Side-Chain Substitutions at the Interface of a Nanobody and a Bacterial DUF6036 Protein

The target is a bacterial protein containing a DUF6036 domain, and the sequence studied may be only one domain of it.

Target sequence: MAVPDEPDFAAILARVARALNGGQIPFMVIGGQAVLVHGEPRLTQDIDLTVGLSIDRLPDVLAACDQASLSSLPDDVERFVHETFVLPVADRATGTRVDLIFSETPYEAAAIQRADVIEVAGAAVPFATAEDLLLHKLFAGRPRDIEDAEGIVRRKGGDLDWSYVSTWAEAFSEVPGREEMPAQVARLRRR

The binder is a nanobody, numbered sequentially along its chain rather than by an antibody scheme.

Starting sequence: QVQLVESGGGLVQPRGSLRLSCAASGFTLRLFDMSWYRQAPGKEREMVSTISGGDGRTNYSDSVKGRFTISRDNAKNTVYLHMNSLKPEDTAVYYCNAYIFNLSPWGQGTQVTVSS

Co-folded model of the target and the binder:
Amino acid sequence: MAVPDEPDFAAILARVARALNGGQIPFMVIGGQAVLVHGEPRLTQDIDLTVGLSIDRLPDVLAACDQASLSSLPDDVERFVHETFVLPVADRATGTRVDLIFSETPYEAAAIQRADVIEVAGAAVPFATAEDLLLHKLFAGRPRDIEDAEGIVRRKGGDLDWSYVSTWAEAFSEVPGREEMPAQVARLRRR
Amino acid sequence: QVQLVESGGGLVQPRGSLRLSCAASGFTLRLFDMSWYRQAPGKEREMVSTISGGDGRTNYSDSVKGRFTISRDNAKNTVYLHMNSLKPEDTAVYYCNAYIFNLSPWGQGTQVTVSS
Repeated sequence: MAVPDEPDFAAILARVARALNGGQIPFMVIGGQAVLVHGEPRLTQDIDLTVGLSIDRLPDVLAACDQASLSSLPDDVERFVHETFVLPVADRATGTRVDLIFSETPYEAAAIQRADVIEVAGAAVPFATAEDLLLHKLFAGRPRDIEDAEGIVRRKGGDLDWSYVSTWAEAFSEVPGREEMPAQVARLRRR
Repeated sequence: QVQLVESGGGLVQPRGSLRLSCAASGFTLRLFDMSWYRQAPGKEREMVSTISGGDGRTNYSDSVKGRFTISRDNAKNTVYLHMNSLKPEDTAVYYCNAYIFNLSPWGQGTQVTVSS
């Protein structure tokens, strides 16, 4: 049996982006791959996408994943996605995990529309903006996420649209457990 | 305390109607995608209906299309499920779910029983 190739994240991103774009599925790259674009580079082992569709569109997303040579991981994929809003798949060649997160919230719809389109291995790939990646990291709030948020500010803080970031942080302060986001933004801005 | 509270369940005759309510306390629903799910005894929980936080787009499972209507009233911080033409197969505990990013709070559920 041949040993799987080392992951080529650029090739995987290009395949999934071509398939999602071809299906006219709105999406953006988030998480560690977006940190490589906007923040301080670090090792990342997976790919995370936000998909701007309702979970009832899962069949369309599964068809795109199949075209991109990505296999779903759960035994009962429909139930898993309906309960978690996440479709976990893996690259058939390398086993690299790709998570597709379904969301039609007002914020995510706006963020996807604002995404930065970057050419990756010949494909147009939308990435969350630095501002939206910062908001994602502050919302997630784990220690690594806060480190990533600080790295984005160190790298791009002078160029960030802080009014946009502050406006959404205030909105998110209404979400349980996120009351501190405006204060976190204010602290980061003072750098 | 932060919670979702469903109400409006009860015992109803076939072809009857009920309106379920899901009220949020301790947070506002305006930023969330909202859904109704149900779980019948011995069965797995299934999606019934969704309403997006963005444009208010609604979706329904095939088993309830044309009979159920989801709506939201952000001023009252509440989501509704209007259930018409009820059938014994609709007997279940109905749960409200709110979703944003990686947060997915659930209500405790309200029992709907459709007797023959």

The site on the target spans helices and loops. One side presents Arg79, His82, Glu83 and Phe85, with Ser54 and Asp56 nearby. The middle holds the loop containing Glu104 and Thr105. The other side is more hydrophobic, with Tyr107, Phe139, Ala171, Phe172, Val175 and Pro176.

All structures and binding outcomes here are computed, not measured. Each round modifies the best design so far, called the baseline, and is compared with it. Substituted residues belong to the binder, and their partners to the target.

1. G54A adds a methyl group in CDR2, where Gly54 forms a backbone-to-backbone hydrogen bond with the target's Glu104. The resulting complex is predicted to be tighter, and the variant becomes the baseline. Ala54 makes the same bond, so the contacts do not explain the gain. Alanine may steady the loop by allowing fewer conformations than glycine.

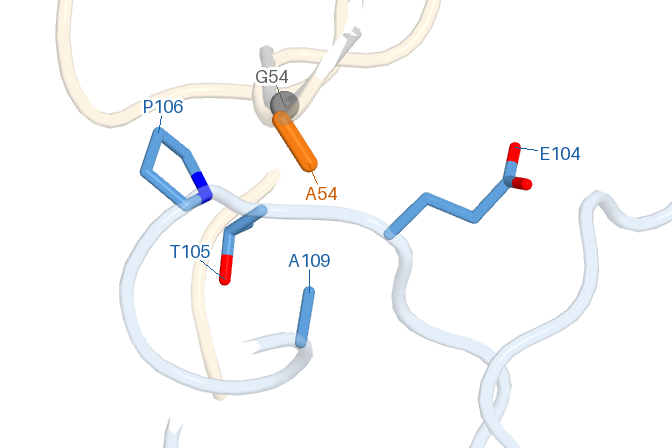
G54A beside the target's Glu104, Thr105 and Pro106, with the old side chain gray, the new one orange and target residues blue. Only one of the repeated predictions is pictured each time, with dashes for its possible hydrogen bonds; the text follows the consensus of the predictions, so the two can differ.

2. L31F and N59D are made together. Leu31 in CDR1 rests against Ala171 and Phe172, while Asn59 in CDR2 hydrogen-bonds to the target's Ser54 and Asp56. The pair leaves a much weaker predicted binder and is discarded. No reliable complex is obtained. The phenyl ring may crowd the helix, or the new carboxylate may repel Asp56, but the effects cannot be separated.

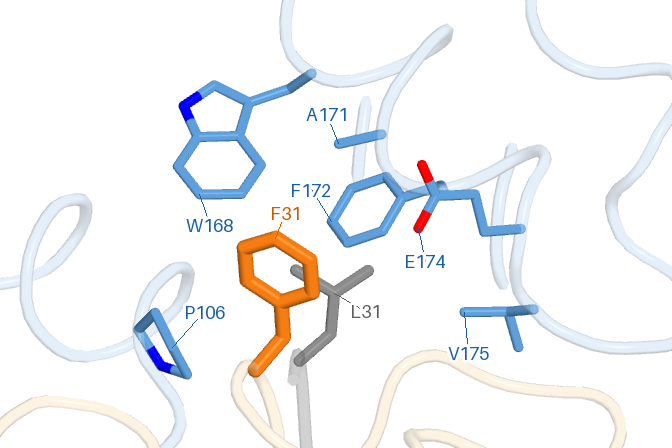
L31F laid onto the earlier design's pose, near the target's Ala171, Phe172 and Val175.

3. D33H is combined with F101W. Asp33 in CDR1 hydrogen-bonds to the backbone of Glu104 and Thr105, and Phe101 in CDR3 sits among Tyr107, Glu108, His136, Phe139 and Phe172. The modelled complex shows impaired binding, and the baseline stands. Trp101 keeps those neighbors and adds a hydrogen bond to Glu108, whereas His33 turns to the target's Ser54. Losing the backbone bonds is a plausible cost, although the bulkier tryptophan may also contribute.

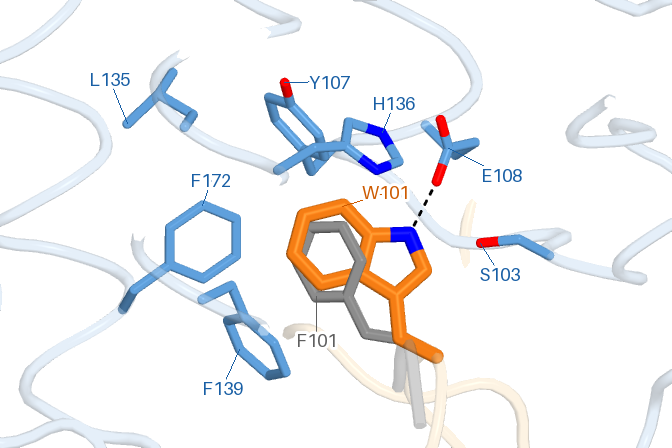
F101W among the target's Tyr107, Glu108, His136, Phe139 and Phe172.

4. F32Y accompanies F101L. Phe32 in CDR1 lies against Val175, and Phe101 occupies the pocket just described. Predicted affinity increases, and both substitutions enter the baseline. Tyr32 only grazes Thr105, Pro106, Val175 and Pro176, while Leu101 reaches the same pocket residues as phenylalanine. The pocket apparently needs no aromatic ring, but the contacts do not reveal which substitution supplies the gain.

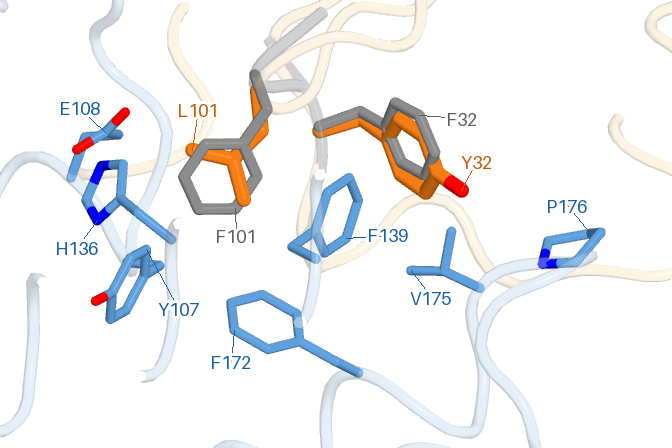
F101L and F32Y with the target's Tyr107, His136, Phe139, Phe172, Val175 and Pro176.

5. L31P replaces the CDR1 leucine, which now rests on Ala171. The variant is predicted to bind far worse and is dropped. It cannot be placed on the target with confidence. Proline removes a backbone amide hydrogen and restricts the chain, so it may distort the loop as well as shorten the hydrophobic reach.

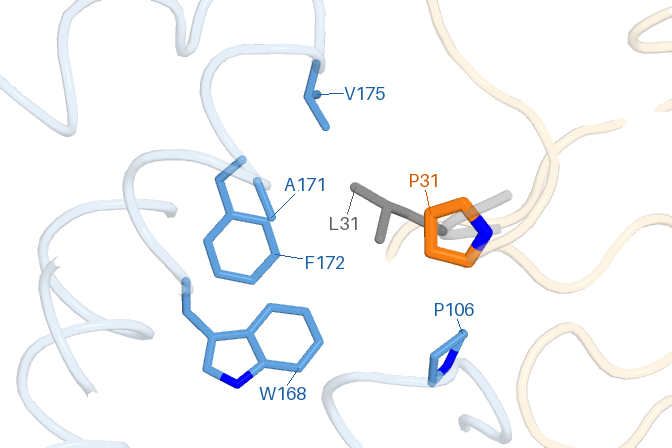
L31P laid onto the earlier design's pose, near the target's Trp168, Ala171 and Phe172.

6. I100L moves the branch point of a CDR3 side chain that contacts Phe172 and Val175. The predicted complex is about as tight as the baseline's, and isoleucine stays. Leu100 keeps Phe172 and exchanges Val175 for Thr105 and Phe139. This hydrophobic patch seems to accept either shape.

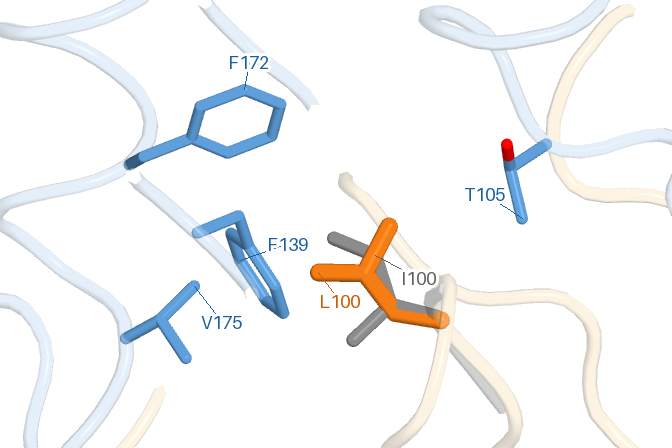
I100L with the target's Thr105, Phe139, Phe172 and Val175.

7. L31I and Y32M alter adjacent CDR1 residues, the leucine touching Ala171 and the tyrosine brushing Thr105, Pro106, Val175 and Pro176. They leave a weaker predicted binder and are not retained. Ile31 actually touches more of the target, adding Phe172 and Val175, but Met32 keeps only a faint contact with Thr105. Loss of the tyrosine may outweigh the added packing, though neither change is isolated.

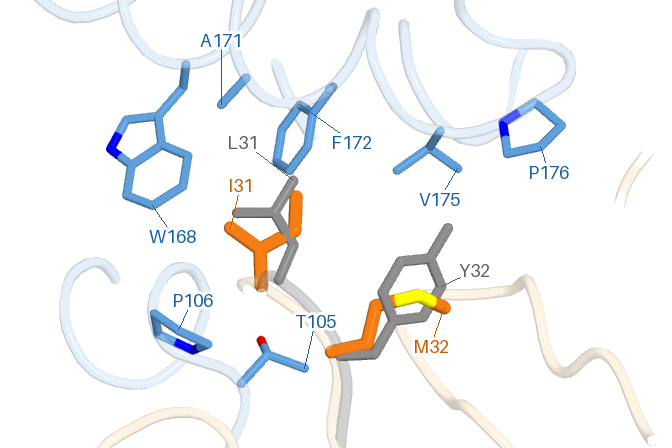
L31I and Y32M near the target's Thr105, Ala171, Phe172, Val175 and Pro176.

8. D33F puts an aromatic ring in place of the aspartate bonded to the backbone of Glu104 and Thr105. The modelled complex shows severely impaired binding, so Asp33 remains. Phe33 lies against the target's Ser54, Phe85 and Glu104 but has no side-chain group to accept those hydrogen bonds. The binder's Ala54 also loses its bond to Glu104, and its Arg45 loses a salt bridge with Glu83. Hydrophobic bulk appears a poor replacement for a small polar anchor.

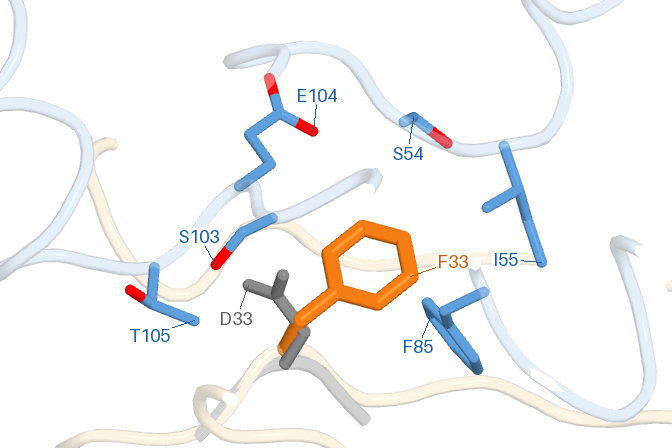
D33F near the target's Ser54, Phe85, Glu104 and Thr105.

9. D33R reverses the charge of the same backbone-bonding aspartate. Predicted affinity decreases, and the baseline is unchanged. Arg33 contacts Phe85 and Glu104 and hydrogen-bonds instead to the backbone of the target's Phe102 and Ser103. The binder's Arg57 loses its salt bridge with Glu104. Although the target is acidic here, its backbone amides probably call for a short acceptor, which a long donor cannot replace.

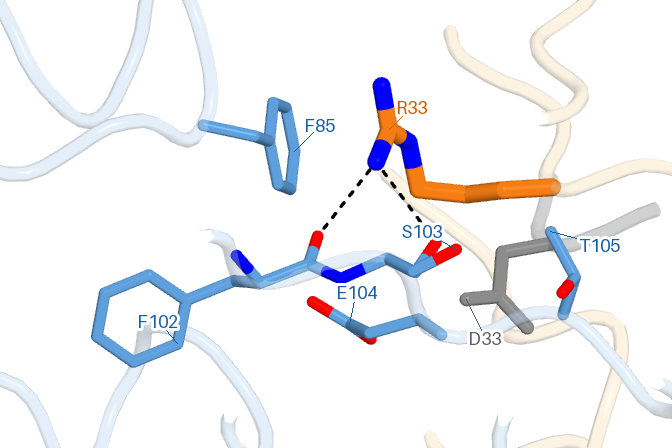
D33R beside the target's Phe85 and its Phe102–Thr105 segment.

10. G26I is paired with R57S. Gly26 in CDR1 has no lasting target contact, whereas Arg57 in CDR2 forms a salt bridge with Glu104. The variant is predicted to bind less well and is set aside. Ile26 reaches Pro176, but Ser57 makes no persistent contact. The lost charge pair is a likely cost, although replacing the flexible glycine may also strain CDR1.

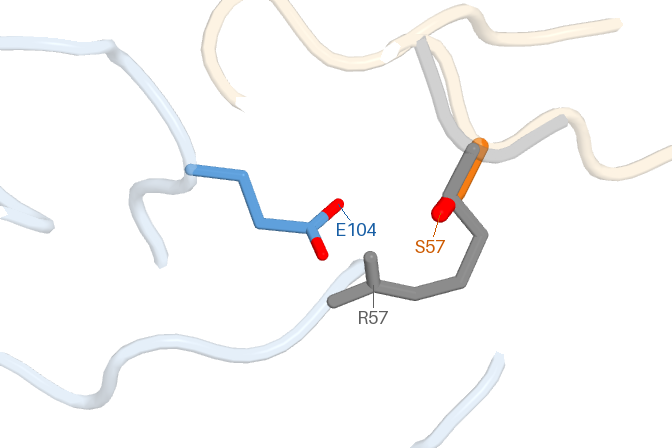
R57S beside the target's Glu104.

11. G26L and S52F enlarge the noncontacting Gly26 and the CDR2 serine that rests against Glu104. The complex is predicted to be much looser, and neither is kept. Leu26 merely skims Glu174 and Pro176. Phe52 meets the target's Ser54 and Glu104, while the binder's Asp33 loses its packing against Glu104 and its Ala54 loses the backbone bond. The ring may wedge CDR2 away, but position 26 could share responsibility.

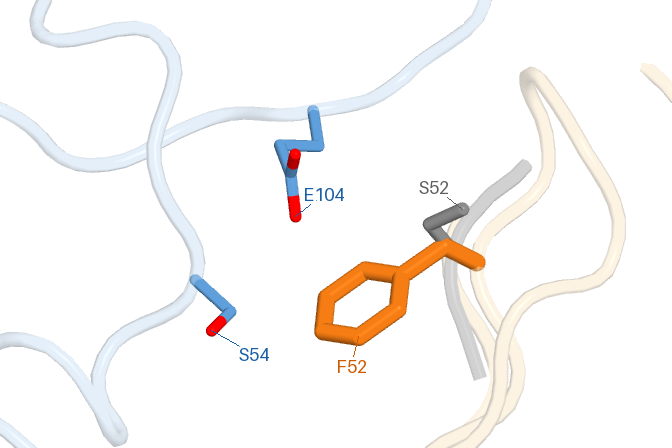
S52F with the target's Ser54 and Glu104.

12. Y99I and N102W both change CDR3. Tyr99 lies against Phe85 and Ser103, and Asn102 touches Phe139 and hydrogen-bonds to Arg178. Together they leave a far weaker predicted binder and are rejected. With no dependable model of the complex, the cause is uncertain. Isoleucine may fall short of the tyrosine's partners, or tryptophan may be too large for the asparagine's place.

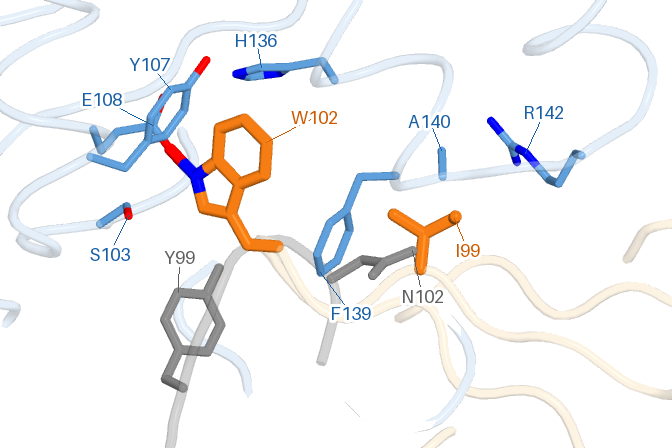
N102W and Y99I with the target's Ser103, Tyr107, His136, Phe139 and Arg142.

13. Y32H substitutes a smaller ring for the tyrosine that lightly contacts Thr105, Pro106, Val175 and Pro176. The modelled complex shows poorer binding, and tyrosine is retained. His32 still brushes Thr105 and Val175 but reaches neither proline. As with methionine in round 7, this suggests that a large ring is useful here despite its light contacts.

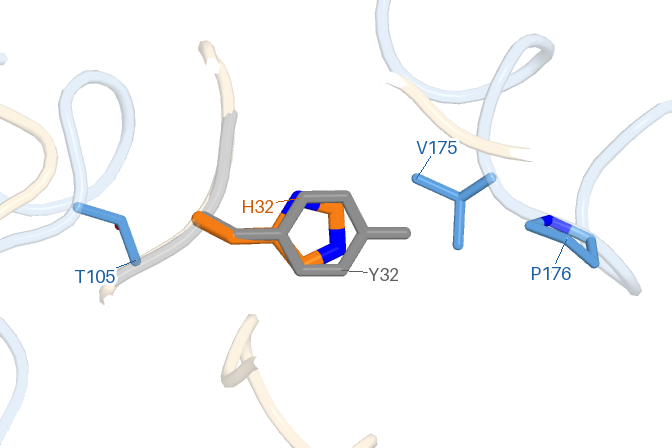
Y32H near the target's Thr105, Val175 and Pro176.

14. Y99R replaces the CDR3 tyrosine lying against Phe85 and Ser103. Predicted affinity rises, and the variant becomes the baseline. Arg99 stays against Phe85 and hydrogen-bonds to the backbone of Glu83 and Thr84. These residues end a helix, where exposed carbonyls suit a positively charged donor. The new bonds probably outweigh the loss of the hydrogen bond from the binder's Asn59 to Asp56.

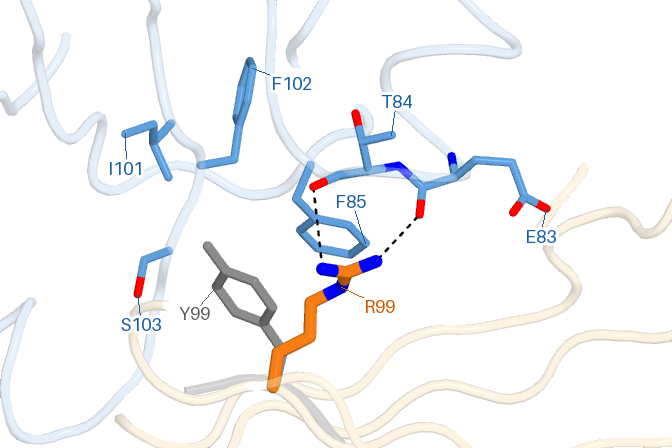
Y99R with the target's Glu83, Thr84, Phe85 and Ser103.

15. I100L recurs on the new baseline, in which Ile100 contacts Phe139, Phe172 and Val175. The variant brings neither a predicted gain nor a loss and is not adopted. Leucine again trades Val175 for Thr105. The similar result in two backgrounds supports the view that hydrophobic bulk matters more here than branching.

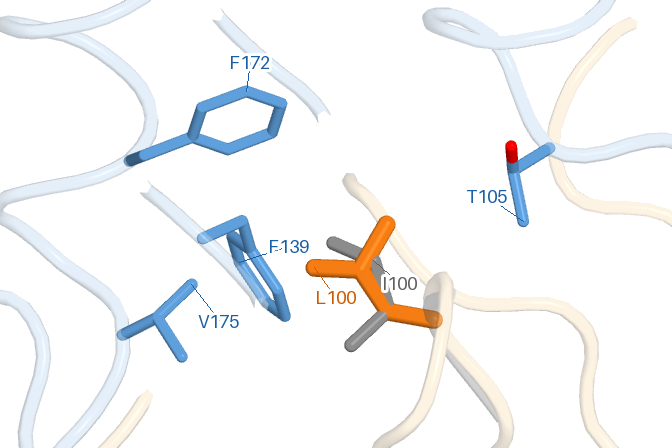
I100L among the target's Thr105, Phe139, Phe172 and Val175.

16. L101Q places a polar amide where leucine meets Tyr107, Glu108, His136, Phe139 and Phe172. The predicted complex is about as tight as before, and leucine stays. Gln101 keeps Tyr107, Glu108 and Phe139 but loses His136 and Phe172. The pocket's partly polar lining may explain this tolerance, and filling it completely seems unnecessary.

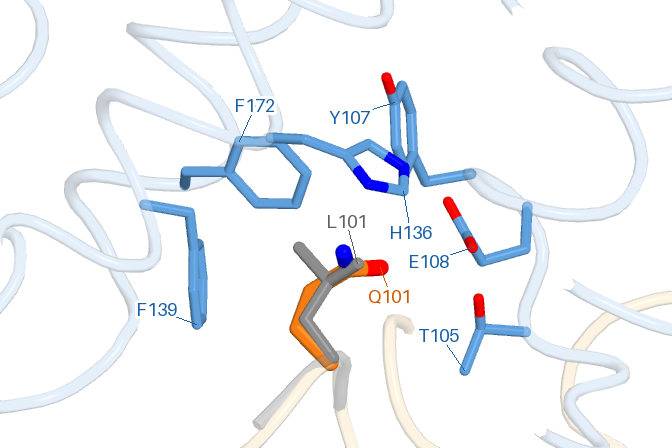
L101Q with the target's Tyr107, Glu108, His136, Phe139 and Phe172.

17. T50A shortens a CDR2 threonine in marginal contact with Ile55 and Phe85. It leaves a binder predicted to be about equally good, so the baseline holds. Ala50 has no lasting contact, while the binder's framework Met47 now touches Phe85. Either the threonine contributes little or the methionine compensates.

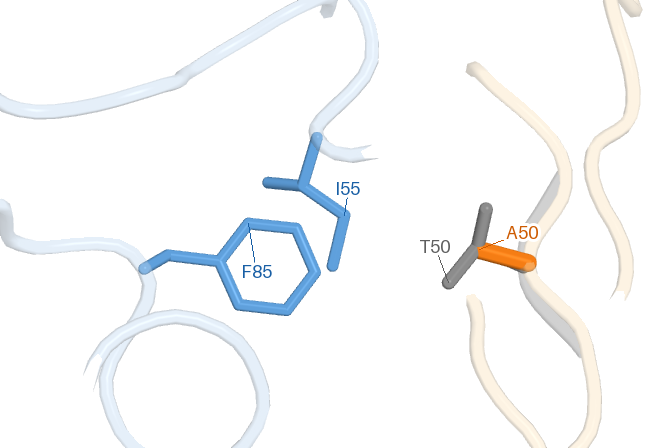
T50A near the target's Ile55 and Phe85.

18. D33Q is combined with G53Y. Asp33 bonds to the backbone of Glu104 and Thr105, and Gly53 in CDR2 forms a backbone-to-backbone hydrogen bond with Glu104. The modelled complex shows greatly impaired binding, and both are discarded. Gln33 still bonds to Glu104 but not to Thr105. Tyr53 leans on Pro106, and the backbone bonds from binder positions 53 and 54 disappear. Either substitution could disturb the close fit around this loop.

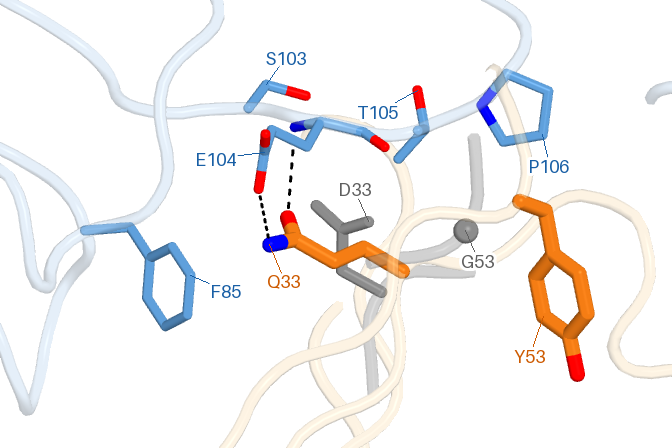
D33Q and G53Y beside the target's Ser103, Glu104, Thr105 and Pro106.

The best design is that of round 14, carrying F32Y, G54A, Y99R and F101L. It is predicted to bind far better than the starting nanobody, and its interface is modelled with confidence.

Final sequence: QVQLVESGGGLVQPRGSLRLSCAASGFTLRLYDMSWYRQAPGKEREMVSTISGADGRTNYSDSVKGRFTISRDNAKNTVYLHMNSLKPEDTAVYYCNARILNLSPWGQGTQVTVSS

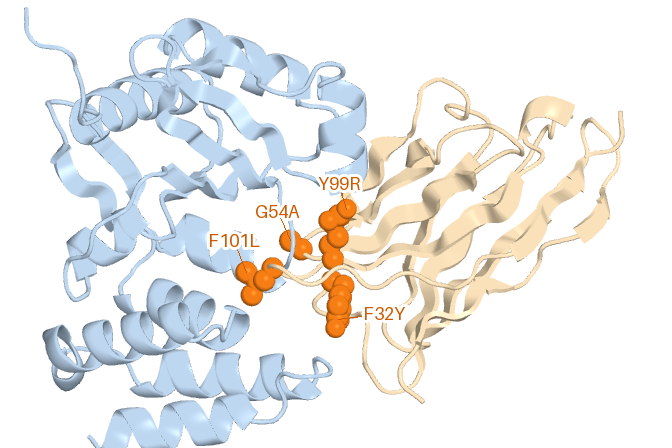
The whole final complex, with the target pale blue, the binder pale orange and side chains that differ from the start as orange spheres.

The predictions favor a binder that closely embraces the target's Glu104–Thr105 loop. On the binder, this means aspartate at 33 to accept backbone hydrogen bonds, small residues at 52 and 53, alanine at 54, and arginine at 57 to pair with Glu104. Position 99 favors arginine, which can both lie against the target's Phe85 and bond to the backbone of Glu83 and Thr84. The binder's framework Tyr37, Glu44, Arg45 and Met47 extend the interface over the neighboring helix, though none was varied.

On the hydrophobic side, the predictions favor leucine at binder position 31, a large ring such as tyrosine at 32, and isoleucine or leucine at 100. Position 101 accepts a medium-sized side chain, either leucine or glutamine, and position 50 tolerates alanine. They disfavor proline at 31 and every tested replacement of Asp33. Bulky residues at 26, 52, 53 and 102 also appear only in poorer variants, although always with a second substitution. Overall, the modelled interface gains more from well-placed backbone hydrogen bonds than from added bulk.